Student: The target is a CASTOR ACT domain-containing protein from Pseudoalteromonas: MNFNLRVLPELYSIYKLKDLSNIELPKTREFFSLTVTDDEYSLISSVEIDSEYESVSRNWKCIKVDGELPFDAVGVTASLCSAVANGGVSLFAVCTHDRDFILIEENTLEQAIELLKGAGHKFDL

The starting design is an 81-residue minibinder: MRRELVYQKTYRYTRDGRDERLKLFLFLVTDPDGREYYEAEDDFYDDDGEIFAVVTYPYRADDLDEAIDAAEAFARLFINN

The two are predicted to dock like this:
């Protein structure tokens, strides 16, 4: 199954937060992902944050799968991730009910794009 | 891990003069050890229909109604500001 992909224009940081104080939705509607688990608070954002964090990984680019995906579209994220990871490129994935996102370090983005094109996917923009 | 959708609700609201939508999904999650918990996913859409934010948060509630109340209360913190 082949998808239309789009590289979002912003640079993203992946934070491990100490707490959720001062976390707000972005005014610019840039992509934002907050995941809370028993072990950590993980934030993906292109906007510099005021909250204290334990660590940050900077200079990521985000690839978005265009269009709504049916929830039962099994293996979409796994297929995309496998295409990139099998080429030796590190990634971080975010899955939502309706959308998939893949974060790629900026310095390997061109390689990731070539791997995804080689798997038959197309890039818009 | 098994993830079953057990509740959903869409909120429409205005923020900074623009219409937005929150799609709240609540899942019953069964981990590989057989433990169950609820997980809320709040997906935020702009007025062009593009998702711009996702918040995922677990709840250790005893029943579905308790989990729904908690998830809705937390989600409202983002849309009432």

Where do they meet?

Tutor: The binder's fourth strand pairs with a target strand, with binder F52, V54 and T56 making backbone hydrogen bonds to target F32, L34 and V36. Target loops around L25 to R29 and T96 to D98 flank this pairing. All structures and changes in binding here are computed predictions, not measurements. Each variant is compared with the template, the best design so far.

Student: Binder Y57, on the fourth strand, rests against target V36. What does Y57->L do?

Tutor: The modelled interaction gets much weaker, and no reliable arrangement of the complex emerges. The V36 contact alone doesn't explain why.

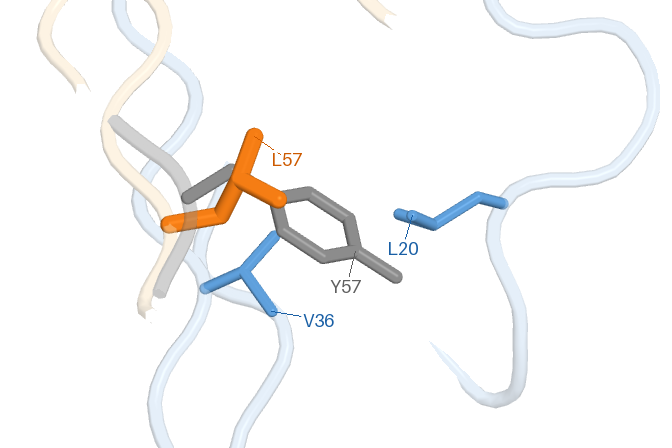
Y57->L near target L20 and V36, with the old side chain gray, the new one orange and target residues blue. Only one of the repeated predictions is pictured each time, with dashes for its possible hydrogen bonds; only those that persist from model to model count as bonds in the text.

Student: Binder F25 on strand two touches target H97, and binder Y45 on strand three hydrogen-bonds to target D98. What about F25->Y with Y45->F?

Tutor: This pair weakens the modelled interaction and leaves the binder's placement uncertain. Removing Y45's hydroxyl may matter, but this variant cannot separate the mutations.

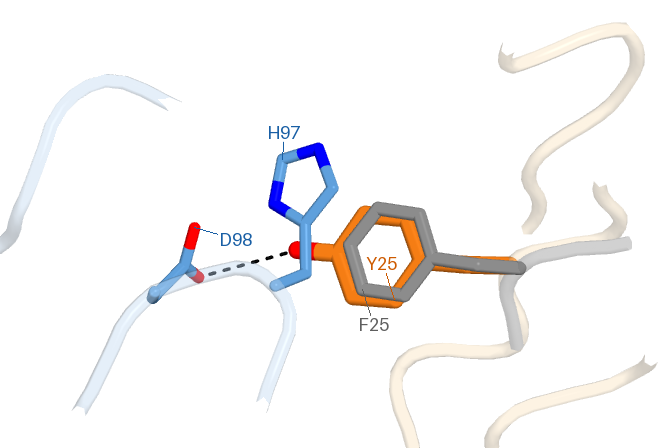
F25->Y beside target H97 and D98.

Student: L77, on the binder's helix, has no lasting target contact. How does L77->R fare?

Tutor: The modelled interaction gets stronger, and this becomes the template. R77 hydrogen-bonds to the backbone of target L20, although binder F52 loses contact with target P26. Arginine's long, polar side chain probably supplies an anchor that leucine cannot.

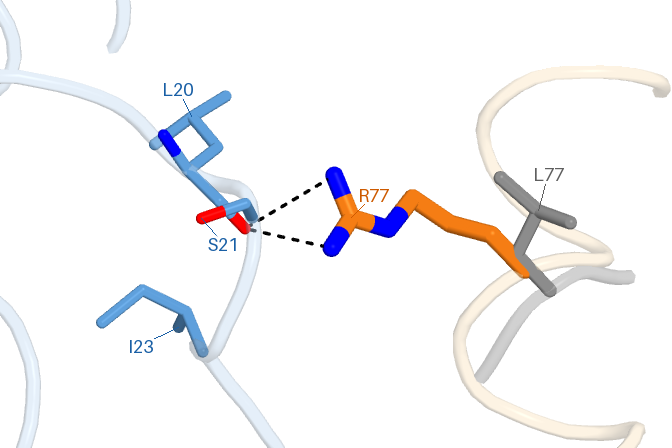
L77->R with target L20, S21 and I23.

Student: And F25->Y alone, next to target H97?

Tutor: Predicted strength is about the same, so the template stays. Y25 keeps that contact and hydrogen-bonds to target D98, while binder V54 meets target F31. This suggests Y45->F caused the earlier loss, though the template differed.

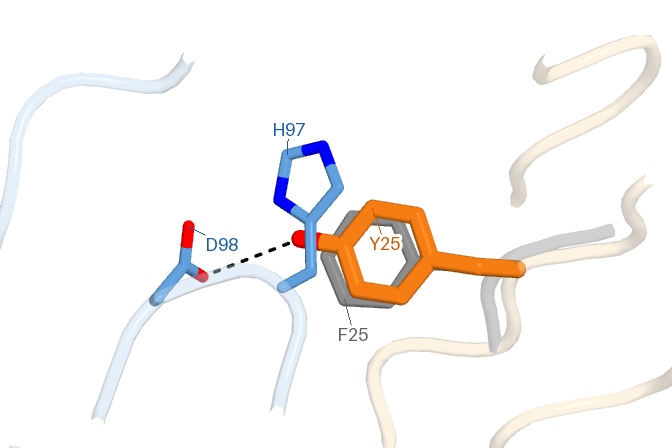
F25->Y with target H97 and D98.

Student: Binder E50, on strand four, forms a salt bridge with target K64. What follows from E50->K?

Tutor: A much weaker modelled interaction, with no dependable placement. The charge reversal likely turns attraction to K64 into repulsion.

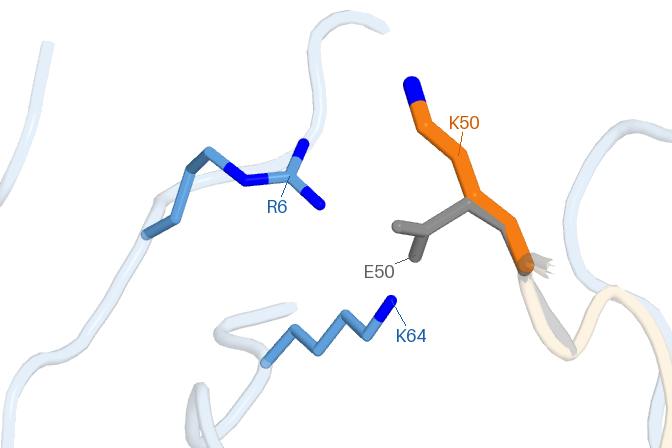
E50->K laid onto the template's pose, with target R6 and K64.

Student: Binder E20, on strand two, pairs with the charge of target R29. What about E20->Y?

Tutor: The predicted interaction weakens sharply. Y20 finds no stable partner, and binder R15 loses its hold on target L25, P26 and R29. Binder D46 and D48 now form salt bridges with R29, so E20 may help keep that loop favorably arranged.

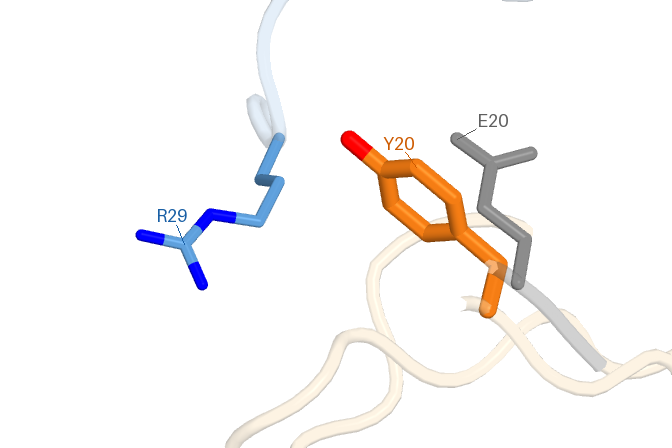
E20->Y and target R29.

Student: Binder P58 lies against target V36 and T37, toward the end of strand four. What does P58->D give?

Tutor: It strengthens the modelled interaction and is carried forward. D58 makes a backbone hydrogen bond with target V36. Proline lacks a backbone NH, so the gain may come from extending the strand pairing more than from adding charge.

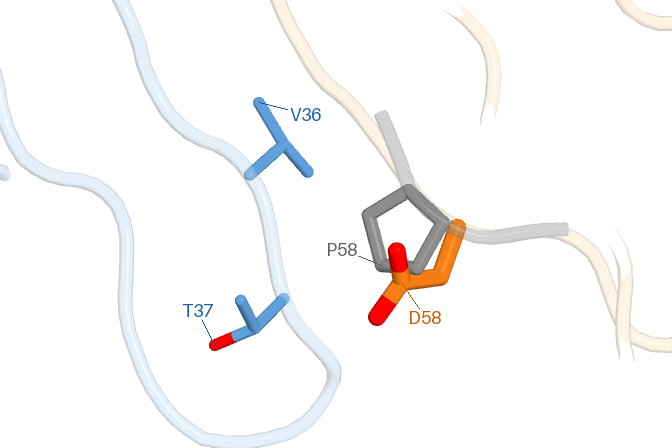
P58->D alongside target V36 and T37.

Student: Binder I51, on strand four, touches target T96, R99 and F101, while the binder's terminal N81 has no regular partner. How about I51->F with N81->Q?

Tutor: The modelled interaction grows stronger, and both enter the template. F51 keeps those neighbors and adds target F31, while Q81 makes no steady contact. Binder F52 regains target P26, and binder F78 reaches target L34, though the salt bridges from binder E50 to target K64 and binder R60 to target D38 disappear. The ring plausibly fills this partly aromatic patch better, but neither mutation is tested alone.

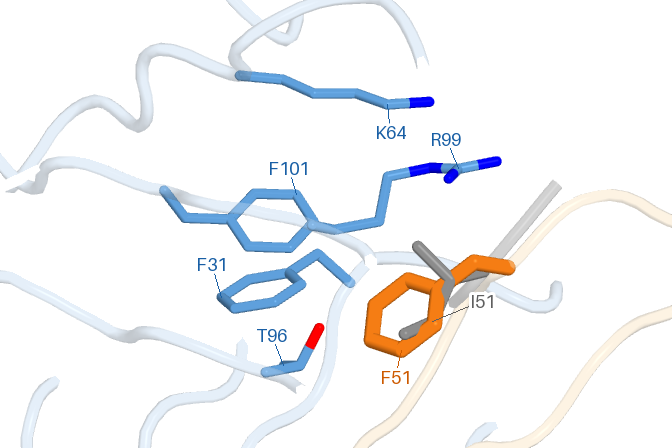
I51->F among target F31, K64, T96, R99 and F101.

Student: Binder F52 nestles against target L25, P26 and R29 and pairs with the backbone of target F32. What happens with F52->I?

Tutor: The computed interaction becomes far weaker. I52 retains only P26, and binder R15 and R18 lose contacts with target R29. A shorter, branched side chain probably cannot support this loop as the broad ring does.

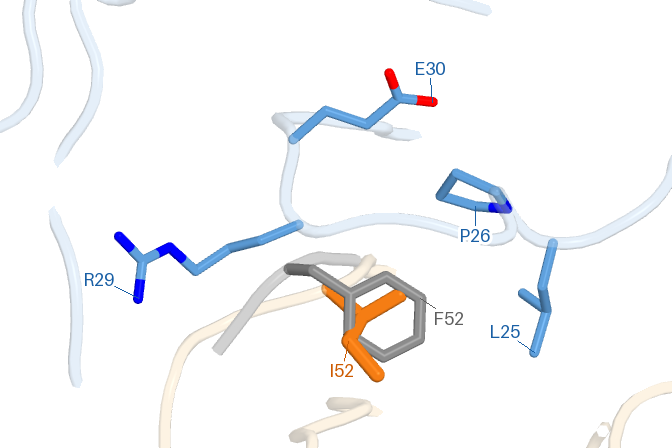
F52->I with target L25, P26, R29 and E30.

Student: Binder V54 bonds to the backbone of target F32 and L34 and touches target S33 and T96. And V54->F?

Tutor: That makes the modelled interaction much weaker. F54 keeps those contacts and adds target F31 and V94, and binder R60 regains target D38, but binder F52 loses target L25. The extra bulk may crowd the middle of the interface.

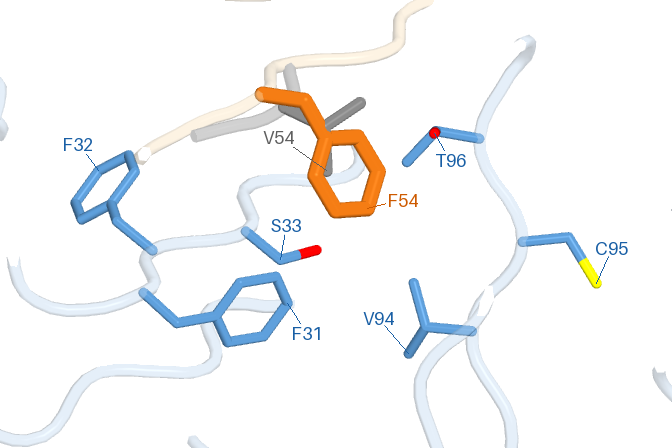
V54->F amid target F31, F32, S33, V94, C95 and T96.

Student: Binder Y57 touches target V36, and binder loop residue R60 currently has no steady partner. What about Y57->K with R60->K?

Tutor: The predicted interaction is far weaker. The binder sits differently, with neither lysine holding on to the target. The contacts don't reveal which mutation is responsible.

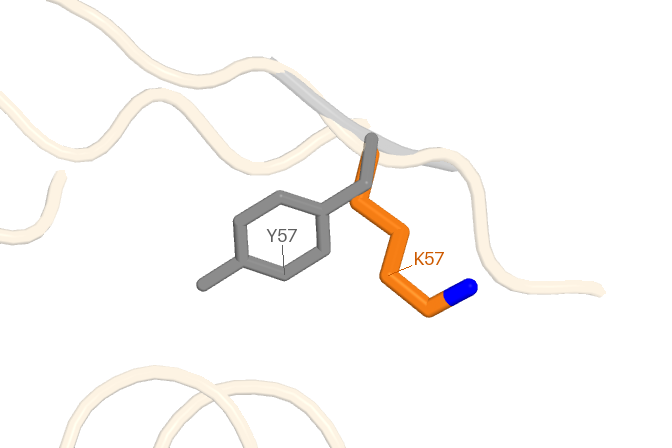
Y57->K with the old binder laid onto the new pose and no target residue near enough to draw.

Student: Binder R15, on strand one, hydrogen-bonds with target L25, P26 and R29, the same residues binder F52 leans on. What do R15->W and F52->D do?

Tutor: Together they greatly weaken the modelled interaction. The binder shifts, neither new residue keeps a target contact, and binder R18 and E20 lose target R29. Removing both hydrogen-bond donors and a nonpolar ring likely releases the loop, though each mutation's share is unknown.

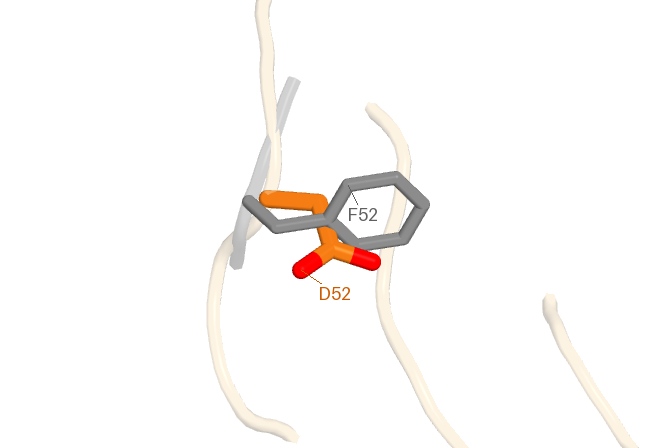
F52->D with the old binder laid onto the new pose and no target residue in drawing range.

Student: Binder F27, on strand two, touches target F71. What if F27->Y accompanies Y57->K, beside target V36?

Tutor: The modelled interaction comes out stronger, making this the template. Y27 only grazes target H97, while K57 lies against V36. Binder R60 recovers its salt bridge to target D38, and binder D43 is no longer close to the like charge of target D98. Those electrostatic changes may help, but neither mutation can take sole credit. Position 57 evidently need not be aromatic.

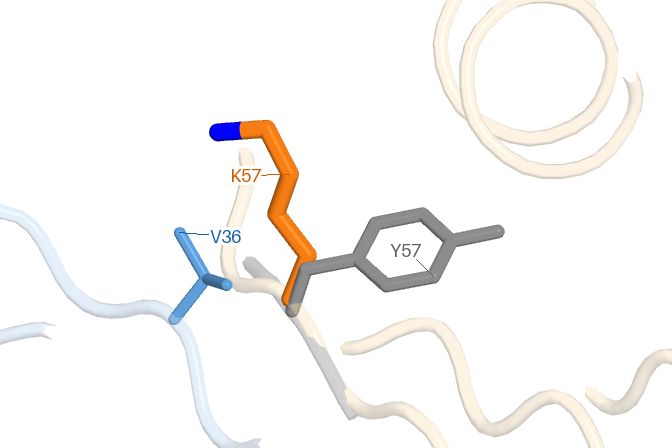
Y57->K next to target V36.

Student: Binder F51 contacts target F31, T96, R99 and F101, and binder V55 contacts target L34. How do F51->I and V55->F fare?

Tutor: The modelled interaction gets weaker. I51 loses target F31 and T96, while F55 adds target L25 and F32. Binder F78 trades target L34 for I23, and binder R15 loses its hydrogen bond to target L25. Poorer filling at 51, crowding at 55, or both could be responsible.

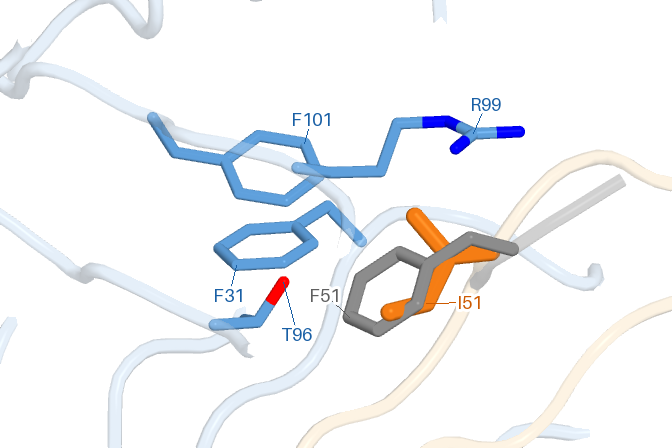
F51->I with target F31, T96, R99 and F101.

Student: Binder Y27 brushes target H97, and binder V54 sits mid-pairing against target S33 and T96. What about Y27->F with V54->G?

Tutor: A far weaker interaction is predicted. The binder relocates, with F27 against target K117 and G120, and G54 just reaching target L125. Flexible glycine may undermine the pairing strand, though its effect isn't isolated.

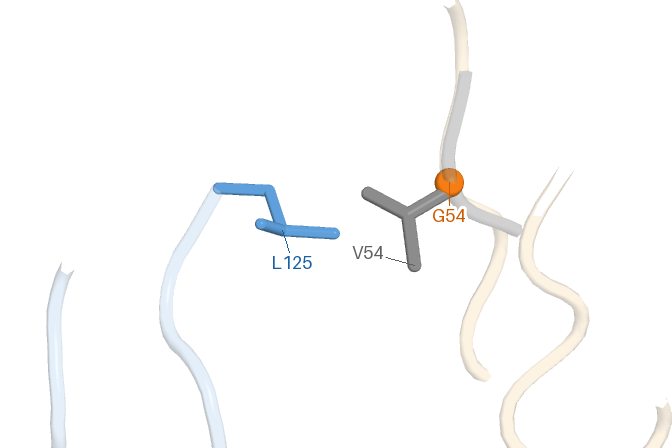
V54->G near target L125, with the old binder laid onto the new pose.

Student: Binder Y37, on strand three, has no persistent target contact. Does Y37->F matter?

Tutor: The modelled interaction is essentially unchanged, and the mutation isn't kept. F37 also stays clear of the target, which probably explains why.

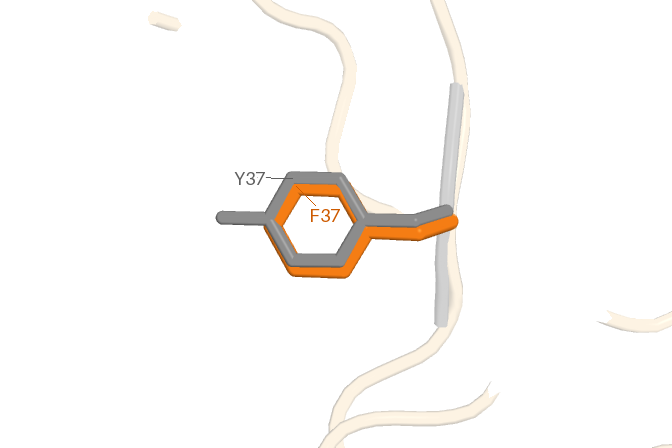
Y37->F, with no target residue close enough to show.

Student: R76, on the binder's helix, also lacks a steady target partner. And R76->L?

Tutor: Predicted strength holds about level, so the template stays. Leucine finds no partner either, suggesting this position contributes little to the interface.

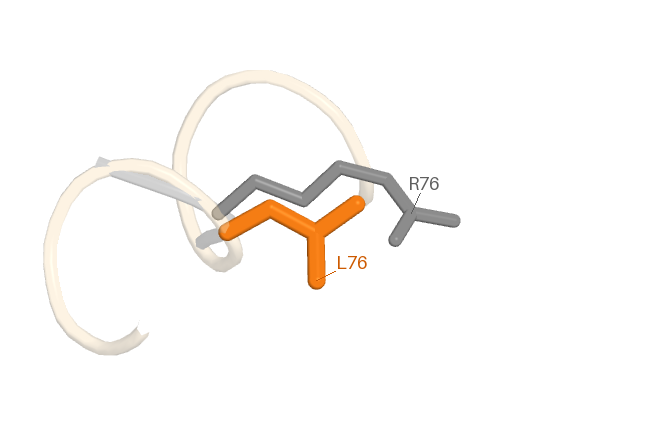
R76->L, with no target residue near enough to appear.

Student: Which design is best overall?

Tutor: The one carrying F27->Y, I51->F, Y57->K, P58->D, L77->R and N81->Q. Its modelled interaction is much stronger than the starting design's, and its interface is confidently predicted: MRRELVYQKTYRYTRDGRDERLKLFLYLVTDPDGREYYEAEDDFYDDDGEFFAVVTKDYRADDLDEAIDAAEAFARRFINQ

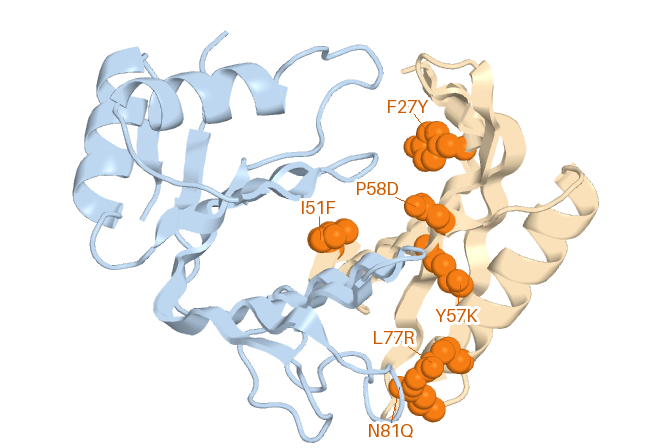
The final complex, with the target pale blue, the binder pale orange and side chains that differ from the start as orange spheres.

Student: So what does this target want from a binder?

Tutor: The predictions favor backbone pairing from binder positions 52 to 58 along target F32 to V36, with compact valine at 54 and aspartate over proline at 58. They favor phenylalanine at binder 52 against the target's L25 to R29 loop, supported by binder R15 and E20. Binder R77 adds a hydrogen bond to the target backbone, and a ring at binder 51 and the hydroxyl of binder Y45 probably help too.

On the binder, they disfavor lysine at 50, tyrosine at 20, losing the ring at 52, and bulk or probably glycine at 54. Position 57 needs care, since leucine fares poorly there and lysine's result depends on the accompanying mutation.